The starting design is a 63-residue minibinder that lies against a CarD family transcriptional regulator from Oscillospiraceae, meeting it through a strand and a helix.

Target: MFQENDLIYYGNTGVCRVVEVGYPPSKAPGKAGQLYYKLDPLYETGMIYVPVDTPVFMRPIITREQAQTFLSTLSDVKEDEFTSQRRAEMMDHYRSLLHAHSCESLAQLIKTLGNKAHRFSVLGRHLSAAEQEYKKRAENLLYGELAVALGLSTPEDAAALAGPALCNF

Starting design: FEEKKRRIVAEAKRLKDAGSDEPVIILAYPSWSEDQIDEILRGIRRDAGPKQKWEIFPPLTDQ

Modelled complex:
């Protein structure tokens, strides 16, 4: 069970702070006794209220030491080897990398789609809108967590540290 | 889900256009996936902008 002021990685949202562990702000009788997290997504203008037993994925963010180690190994991240001529299978695979909820899987997705975009540009082509969206989502999630773990002001600062290793063509 | 998504996104835009500081309220039914929640949030960002406030709540007592 997470505590007030814990920093967590939550579902597809990414980094949140646990602002409160308590009961819902409005006291509806049918939900009496159910504990909830009040989550503040650090890079959004929203708030999330979820039961403490939510099935949505939750973990602590990585530590500063883990983030530093991760940065030191980024040049070793390889493009994912999975390929399929069926677009639906490729999109399902990209989704699975997002849903692994790990820095390693996010970095792999970014590298894979970045390399694909580079190959396409030589041919005068662009990633599909869906592929561009998956890459953007992975970047937001990874760089957001790295920035918090490393004590940086913005995810763009984390992108400056990590991006050269991931965008190596 | 699609109808509720459209209503939520439209309400977010209405609040933005009116200059309201109020968040758009999202009742996230248990049957909705993480991807569906993300679709709603992307719609809000697209139509009302990245600064539009929102709050997600579970349905309290109902279905």
């Amino acid at each position: 069970m997470f505590q007030e002021n814990d920093l967590i990685y939550y579902g597809n949202t990414g980094v949140c702070r646990v602002v409160e562990v308590g009961y819902p702000p409005s006291k509806a009788p049918g939900k009496a006794g159910q504990l909830y997290y009040k989550l503040d997504p650090l890079y959004e203008t929203g708030m999330i209220y979820v039961p403490v037993d939510t099935p949505v994925f939750m973990r602590p963010i990585i530590t500063r030491e883990q983030a530093q180690t991760f940065l030191s190994t980024l040049s070793d991240v390889k493009e994912d080897e999975f390929t399929s001529q069926r677009r639906a299978e490729m999109m399902d695979h990209y989704r699975s990398l997002l849903h692994a909820h790990s820095c390693e899987s996010l970095a792999q997705l970014i590298k894979t789609l970045g390399n694909k975009a580079h190959r396409f540009s030589v041919l005068g082509r662009h990633l599909s809108a869906a592929e561009q969206e998956y890459k953007k989502r992975a970047e937001n999630l990874l760089y957001g967590e790295l920035a918090v773990a490393l004590g940086l002001s913005t995810p763009e600062d984390a992108a400056a540290l990590a991006g050269p290793a991931l965008c190596n063509f | 889900f699609e109808e509720k998504k459209r209503r939520i996104v439209a309400e977010a835009k209405r609040l933005k256009d009116a200059g309201s500081d109020e968040p758009v309220i999202i009742l996230a039914y248990p049957s909705w996936s993480e991807d569906q929640i993300d679709e709603i949030l992307r719609g809000i960002r697209r139509d009302a902008g990245p600064k539009q406030k929102w709050e997600i709540f579970p349905p309290l007592t109902d279905q």

In the binder's second strand, W54 and I56 pair with the backbone at target M47 and Y49 and cover target I48, while F57 and P58 rest against target Y49. In the second helix, E34 meets target N12 and V56, and D35, D38, R42 and R45 form salt bridges with the target.

All structures here are computed, and each swap's effect is inferred from the modelled interface rather than measured. Each mutant is compared with the reference, the best design so far.

## Mutant 1

What does Q52→R do in a binder loop?

Prediction: Affinity is expected to stay about the same, so the starting design remains the reference. Either residue makes a backbone hydrogen bond with target T45. Binder F57 loses touch with target P25, at no evident cost.

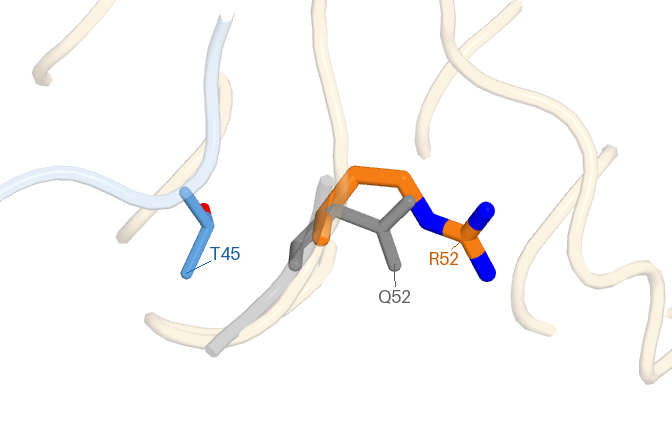
Q52→R beside target T45, with the old side chain gray, the new one orange and target residues blue. Here and below, any dashes link polar atoms that lie close in one sampled model; the text counts only contacts that most of the models share.

## Mutant 2

How does L60→W, in the loop after the binder's second strand, fare?

Prediction: No real change in affinity is expected, and L60 stays. Leucine only grazes target G30 and K31, whereas tryptophan lies against target P24, A28 and P29. Binder F57 loses target P25, perhaps offsetting that gain.

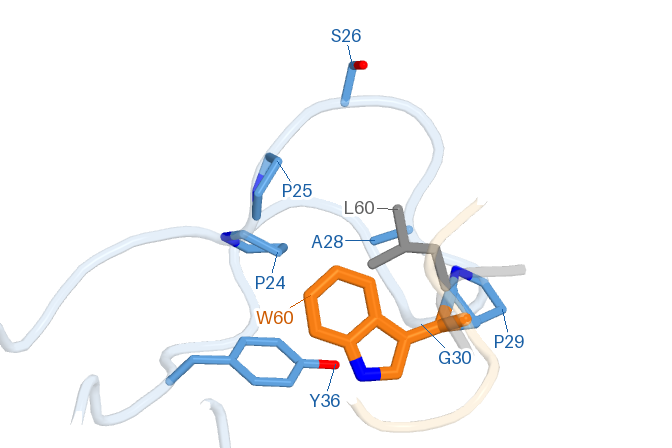
L60→W near target P24, A28, P29 and G30.

## Mutant 3

What follows from E34→I in the binder's second helix?

Prediction: The swap is expected to reduce affinity and is dropped. Glutamate hydrogen-bonds to the backbone of target N12 and touches target V56. Isoleucine's side chain cannot make that bond, but the mutant cannot be placed reliably, so this explanation is tentative.

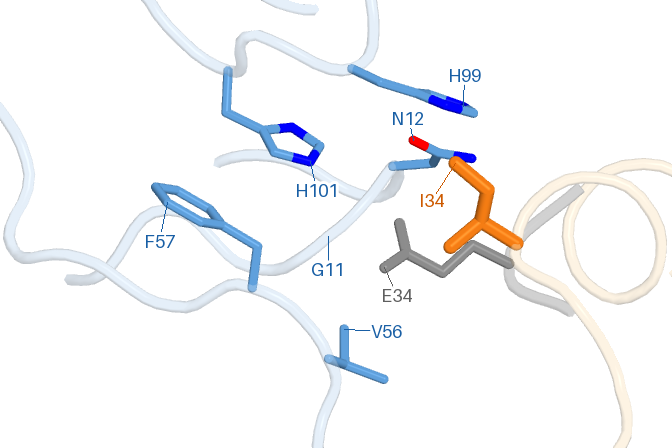
E34→I laid onto the earlier design's pose, near target G11, N12 and V56.

## Mutant 4

What happens with P58→H in the binder's second strand?

Prediction: Enhanced affinity is expected, and this mutant becomes the reference. Proline rests against target Y36 and Y49. Histidine hydrogen-bonds to target Y10, makes a backbone hydrogen bond with Y36, pairs with the backbone of Y49 and touches V50. Unlike proline, it has a backbone NH, which probably helps extend the strand pairing. Binder L60 also settles against target Q34 and P51.

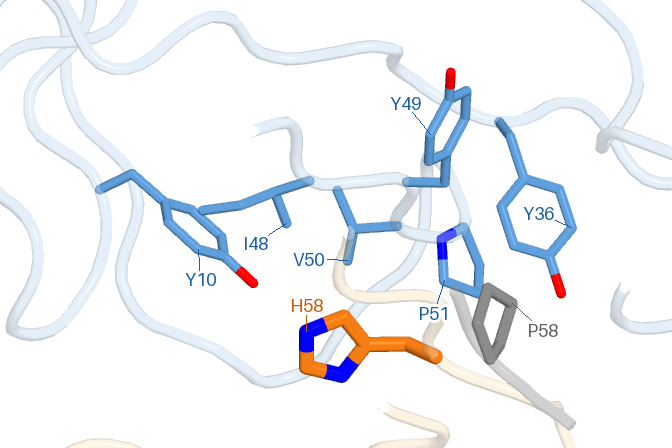
P58→H among target Y10, Y36, Y49 and V50.

## Mutant 5

How does the neighbouring strand swap F57→I affect binding?

Prediction: It is expected to enhance affinity greatly and is carried forward. In the reference, phenylalanine contacts target P24, P25, A28, P29, Y36 and Y49; isoleucine contacts P25, K27, A28 and Y49. Contacts alone do not explain so large a gain. A smaller, β-branched side chain may favor the strand and fit better beside the target loop.

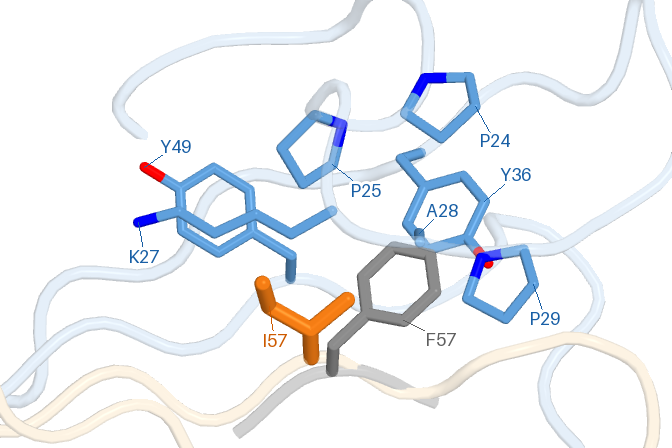
F57→I beside target P25, K27, A28 and Y49.

## Mutant 6

With I57 and H58 in the binder, what does Q52→R do?

Prediction: Expected affinity is again essentially unchanged, and Q52 stays. The backbone hydrogen bond with target T45 persists, suggesting that the side chain matters little here.

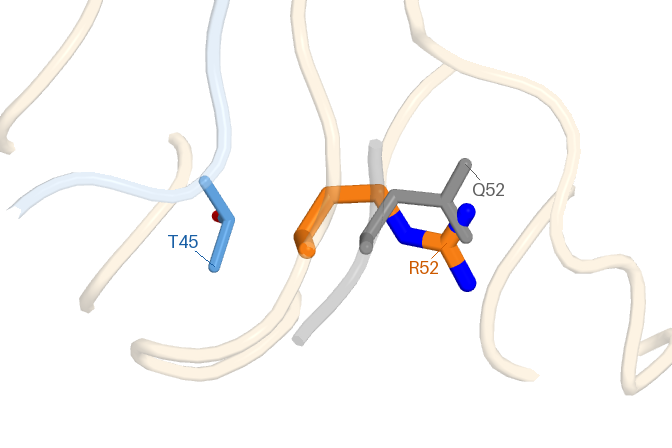
Q52→R next to target T45.

## Mutant 7

What comes of E55→Y in the binder's second strand?

Prediction: Reduced affinity is expected, so E55 is retained. Glutamate only brushes target M47 and Y49, while tyrosine lies against both. The added contact does not explain the loss, but it shows that covering more of the target need not improve a design.

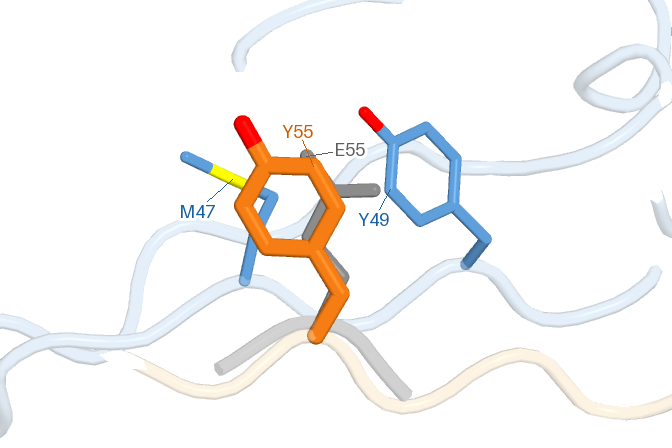
E55→Y beside target M47 and Y49.

## Mutant 8

How does R45→L in the binder's second helix fare?

Prediction: Affinity is expected to hold steady, and the reference stands. Arginine forms a salt bridge with target E44, whereas leucine finds no lasting contact. The bridge appears dispensable, perhaps because water competes for both charges.

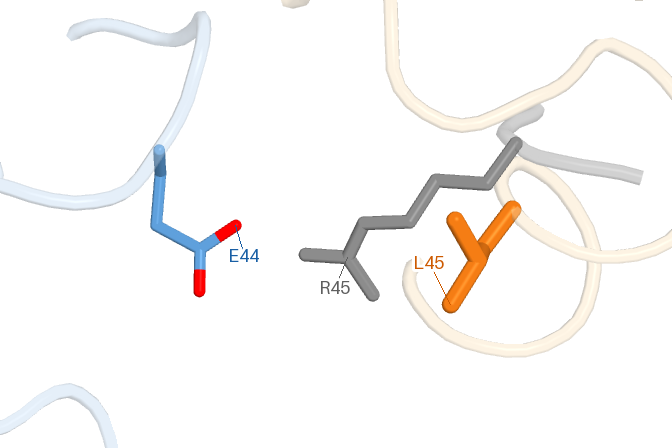
R45→L near target E44.

## Mutant 9

What is the effect of the binder loop swap L60→D?

Prediction: It is expected to reduce affinity sharply and is discarded. Leucine now nestles against target G30, K31, Q34 and P51. Aspartate keeps only Q34 of these and adds a backbone hydrogen bond with target Y36. Since tryptophan is tolerated in the starting design, the position probably wants nonpolar bulk, which a short, charged side chain lacks.

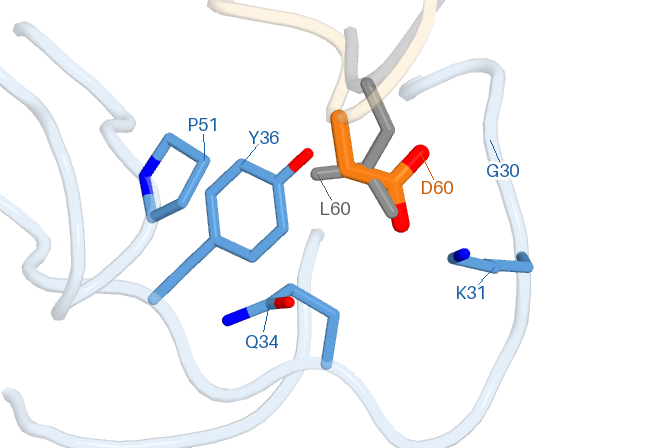
L60→D among target G30, K31, Q34, Y36 and P51.

## Mutant 10

What does D35→Q do in the binder's second helix?

Prediction: Little difference in affinity is expected, so D35 remains. In this reference, aspartate only skims target N12, R95, H99 and R137, and glutamine skims R95 alone, so there may be little to lose. Binder D38 also gives up a hydrogen bond to target N12.

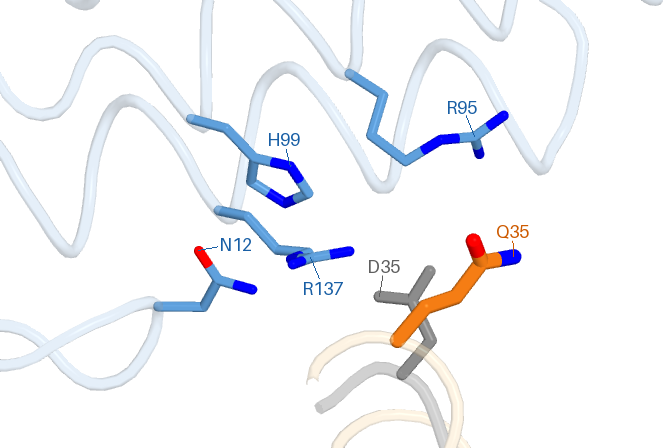
D35→Q near target N12, R95, H99 and R137.

## Mutant 11

What follows from P59→G, just past the binder's second strand?

Prediction: This swap is expected to reduce affinity and is not kept. Proline leans on target P29, while glycine hardly reaches P29 or Y36. Binder I56 loses its packing against target I48, and binder L60 loses target K31, though binder E34 gains target G11. Glycine's flexibility may loosen the surrounding segment.

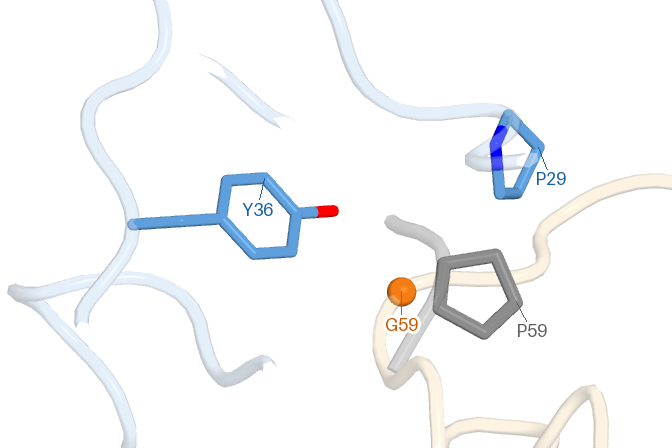
P59→G beside target P29 and Y36.

## Mutant 12

How does the binder helix swap D38→E affect binding?

Prediction: It is expected to leave affinity much as it is, and D38 stays. Aspartate hydrogen-bonds to target N12 and forms a salt bridge with target R137. Glutamate loses both and approaches the like charge of target E133. The contacts do not explain why this is tolerated.

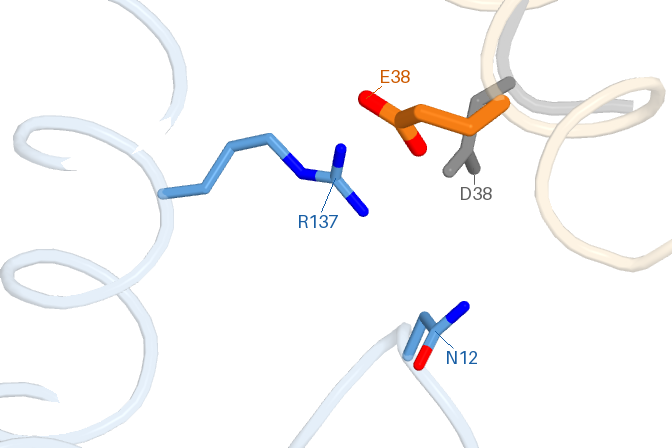
D38→E near target N12 and R137.

## Mutant 13

What happens with P59→L in the binder loop?

Prediction: The swap is expected to enhance affinity, giving a new reference. Leucine gives up proline's contact with target P29 and only grazes target Y36, but binder L60 now rests against Y36. The benefit may therefore be indirect, with leucine letting its neighbour settle without making the chain as loose as glycine does.

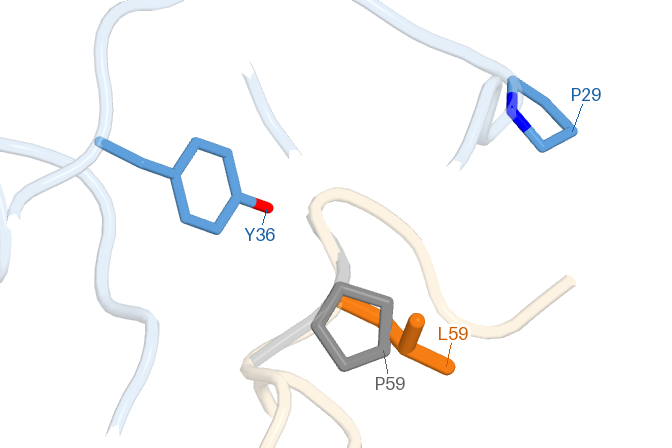
P59→L beside target P29 and Y36.

## Mutant 14

What comes of K53→L, just before the binder's second strand?

Prediction: Expected affinity is about level, so K53 is retained. Leucine sits against target T45, which lysine scarcely reaches, and binder W54 also gains contact with T45. This extra packing seems to add little.

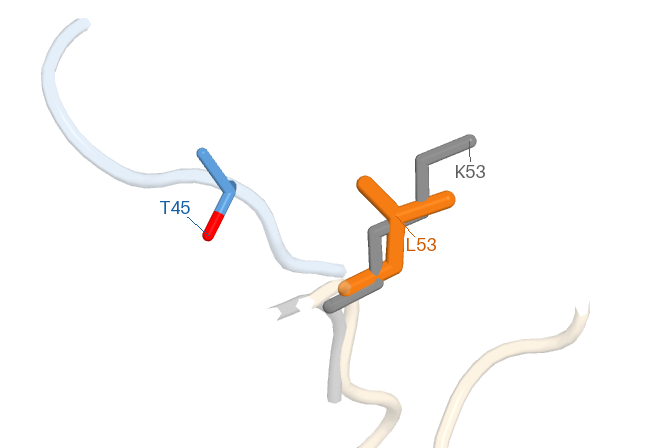
K53→L next to target T45.

## Mutant 15

How does W54→L in the binder's second strand fare?

Prediction: A large reduction in affinity is expected, and W54 stays. Tryptophan spreads across target E44, G46 and I48 and pairs with the backbones of T45 and M47. Leucine keeps only the M47 pairing, and is probably too small to cover the same surface. A gained contact between binder I57 and target Y49 does not compensate.

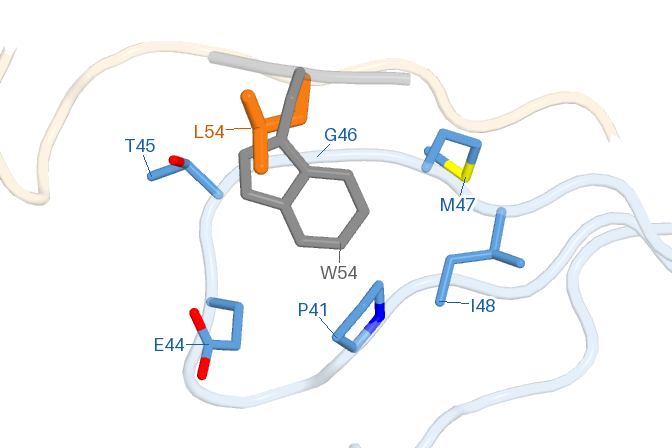
W54→L among target E44, T45, G46, M47 and I48.

## Mutant 16

What does P50→A do in the loop leading to the binder's second strand?

Prediction: No appreciable shift in affinity is expected, and the reference holds. Proline lightly brushes target T45, while alanine makes a backbone hydrogen bond with it, apparently to little effect.

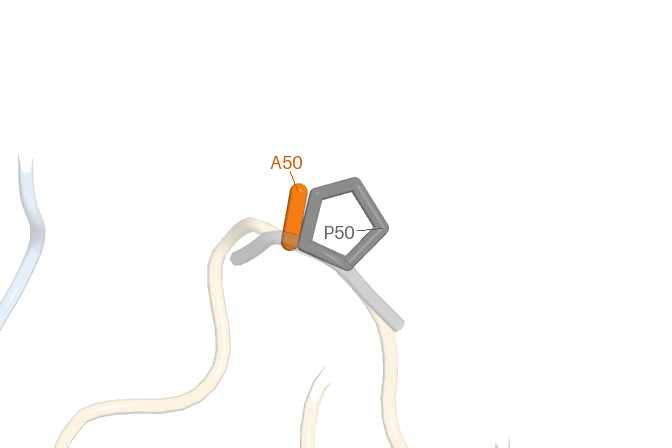
P50→A, with no target residue close enough to be drawn.

## What the target wants

The best design carries F57→I, P58→H and P59→L, which together are expected to enhance affinity greatly over the start. Its interface is predicted with confidence.

Final design: FEEKKRRIVAEAKRLKDAGSDEPVIILAYPSWSEDQIDEILRGIRRDAGPKQKWEIIHLLTDQ

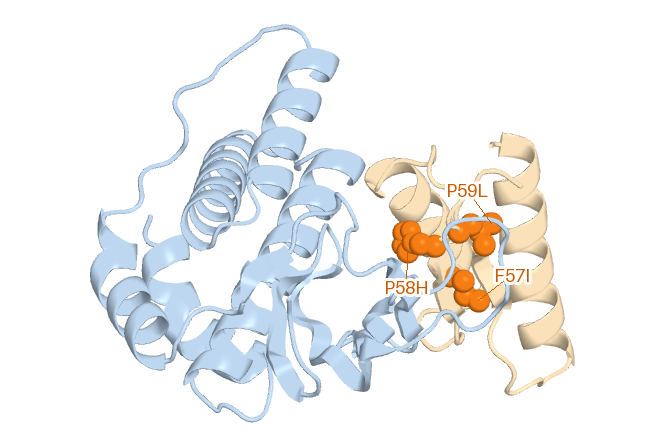
The final complex, with the target pale blue, the binder pale orange and side chains that differ from the start as orange spheres.

The predictions favor a binder strand paired with the target backbone at T45, M47 and Y49. Along the binder, they favor a broad aromatic at 54, next to I56 over target I48; isoleucine rather than phenylalanine at 57, against target P25; and a residue such as histidine at 58 that continues the pairing. Leucine is preferred at 59, and nonpolar bulk at 60, against target Q34, Y36 and P51.

On the binder helix, glutamate is favored over isoleucine at 34, while the single swaps at 35, 38 and 45 make little predicted difference, as do those at loop positions 50, 52 and 53. The predictions argue most strongly against leucine at 54 and aspartate at 60, and also against tyrosine at 55 and glycine at 59.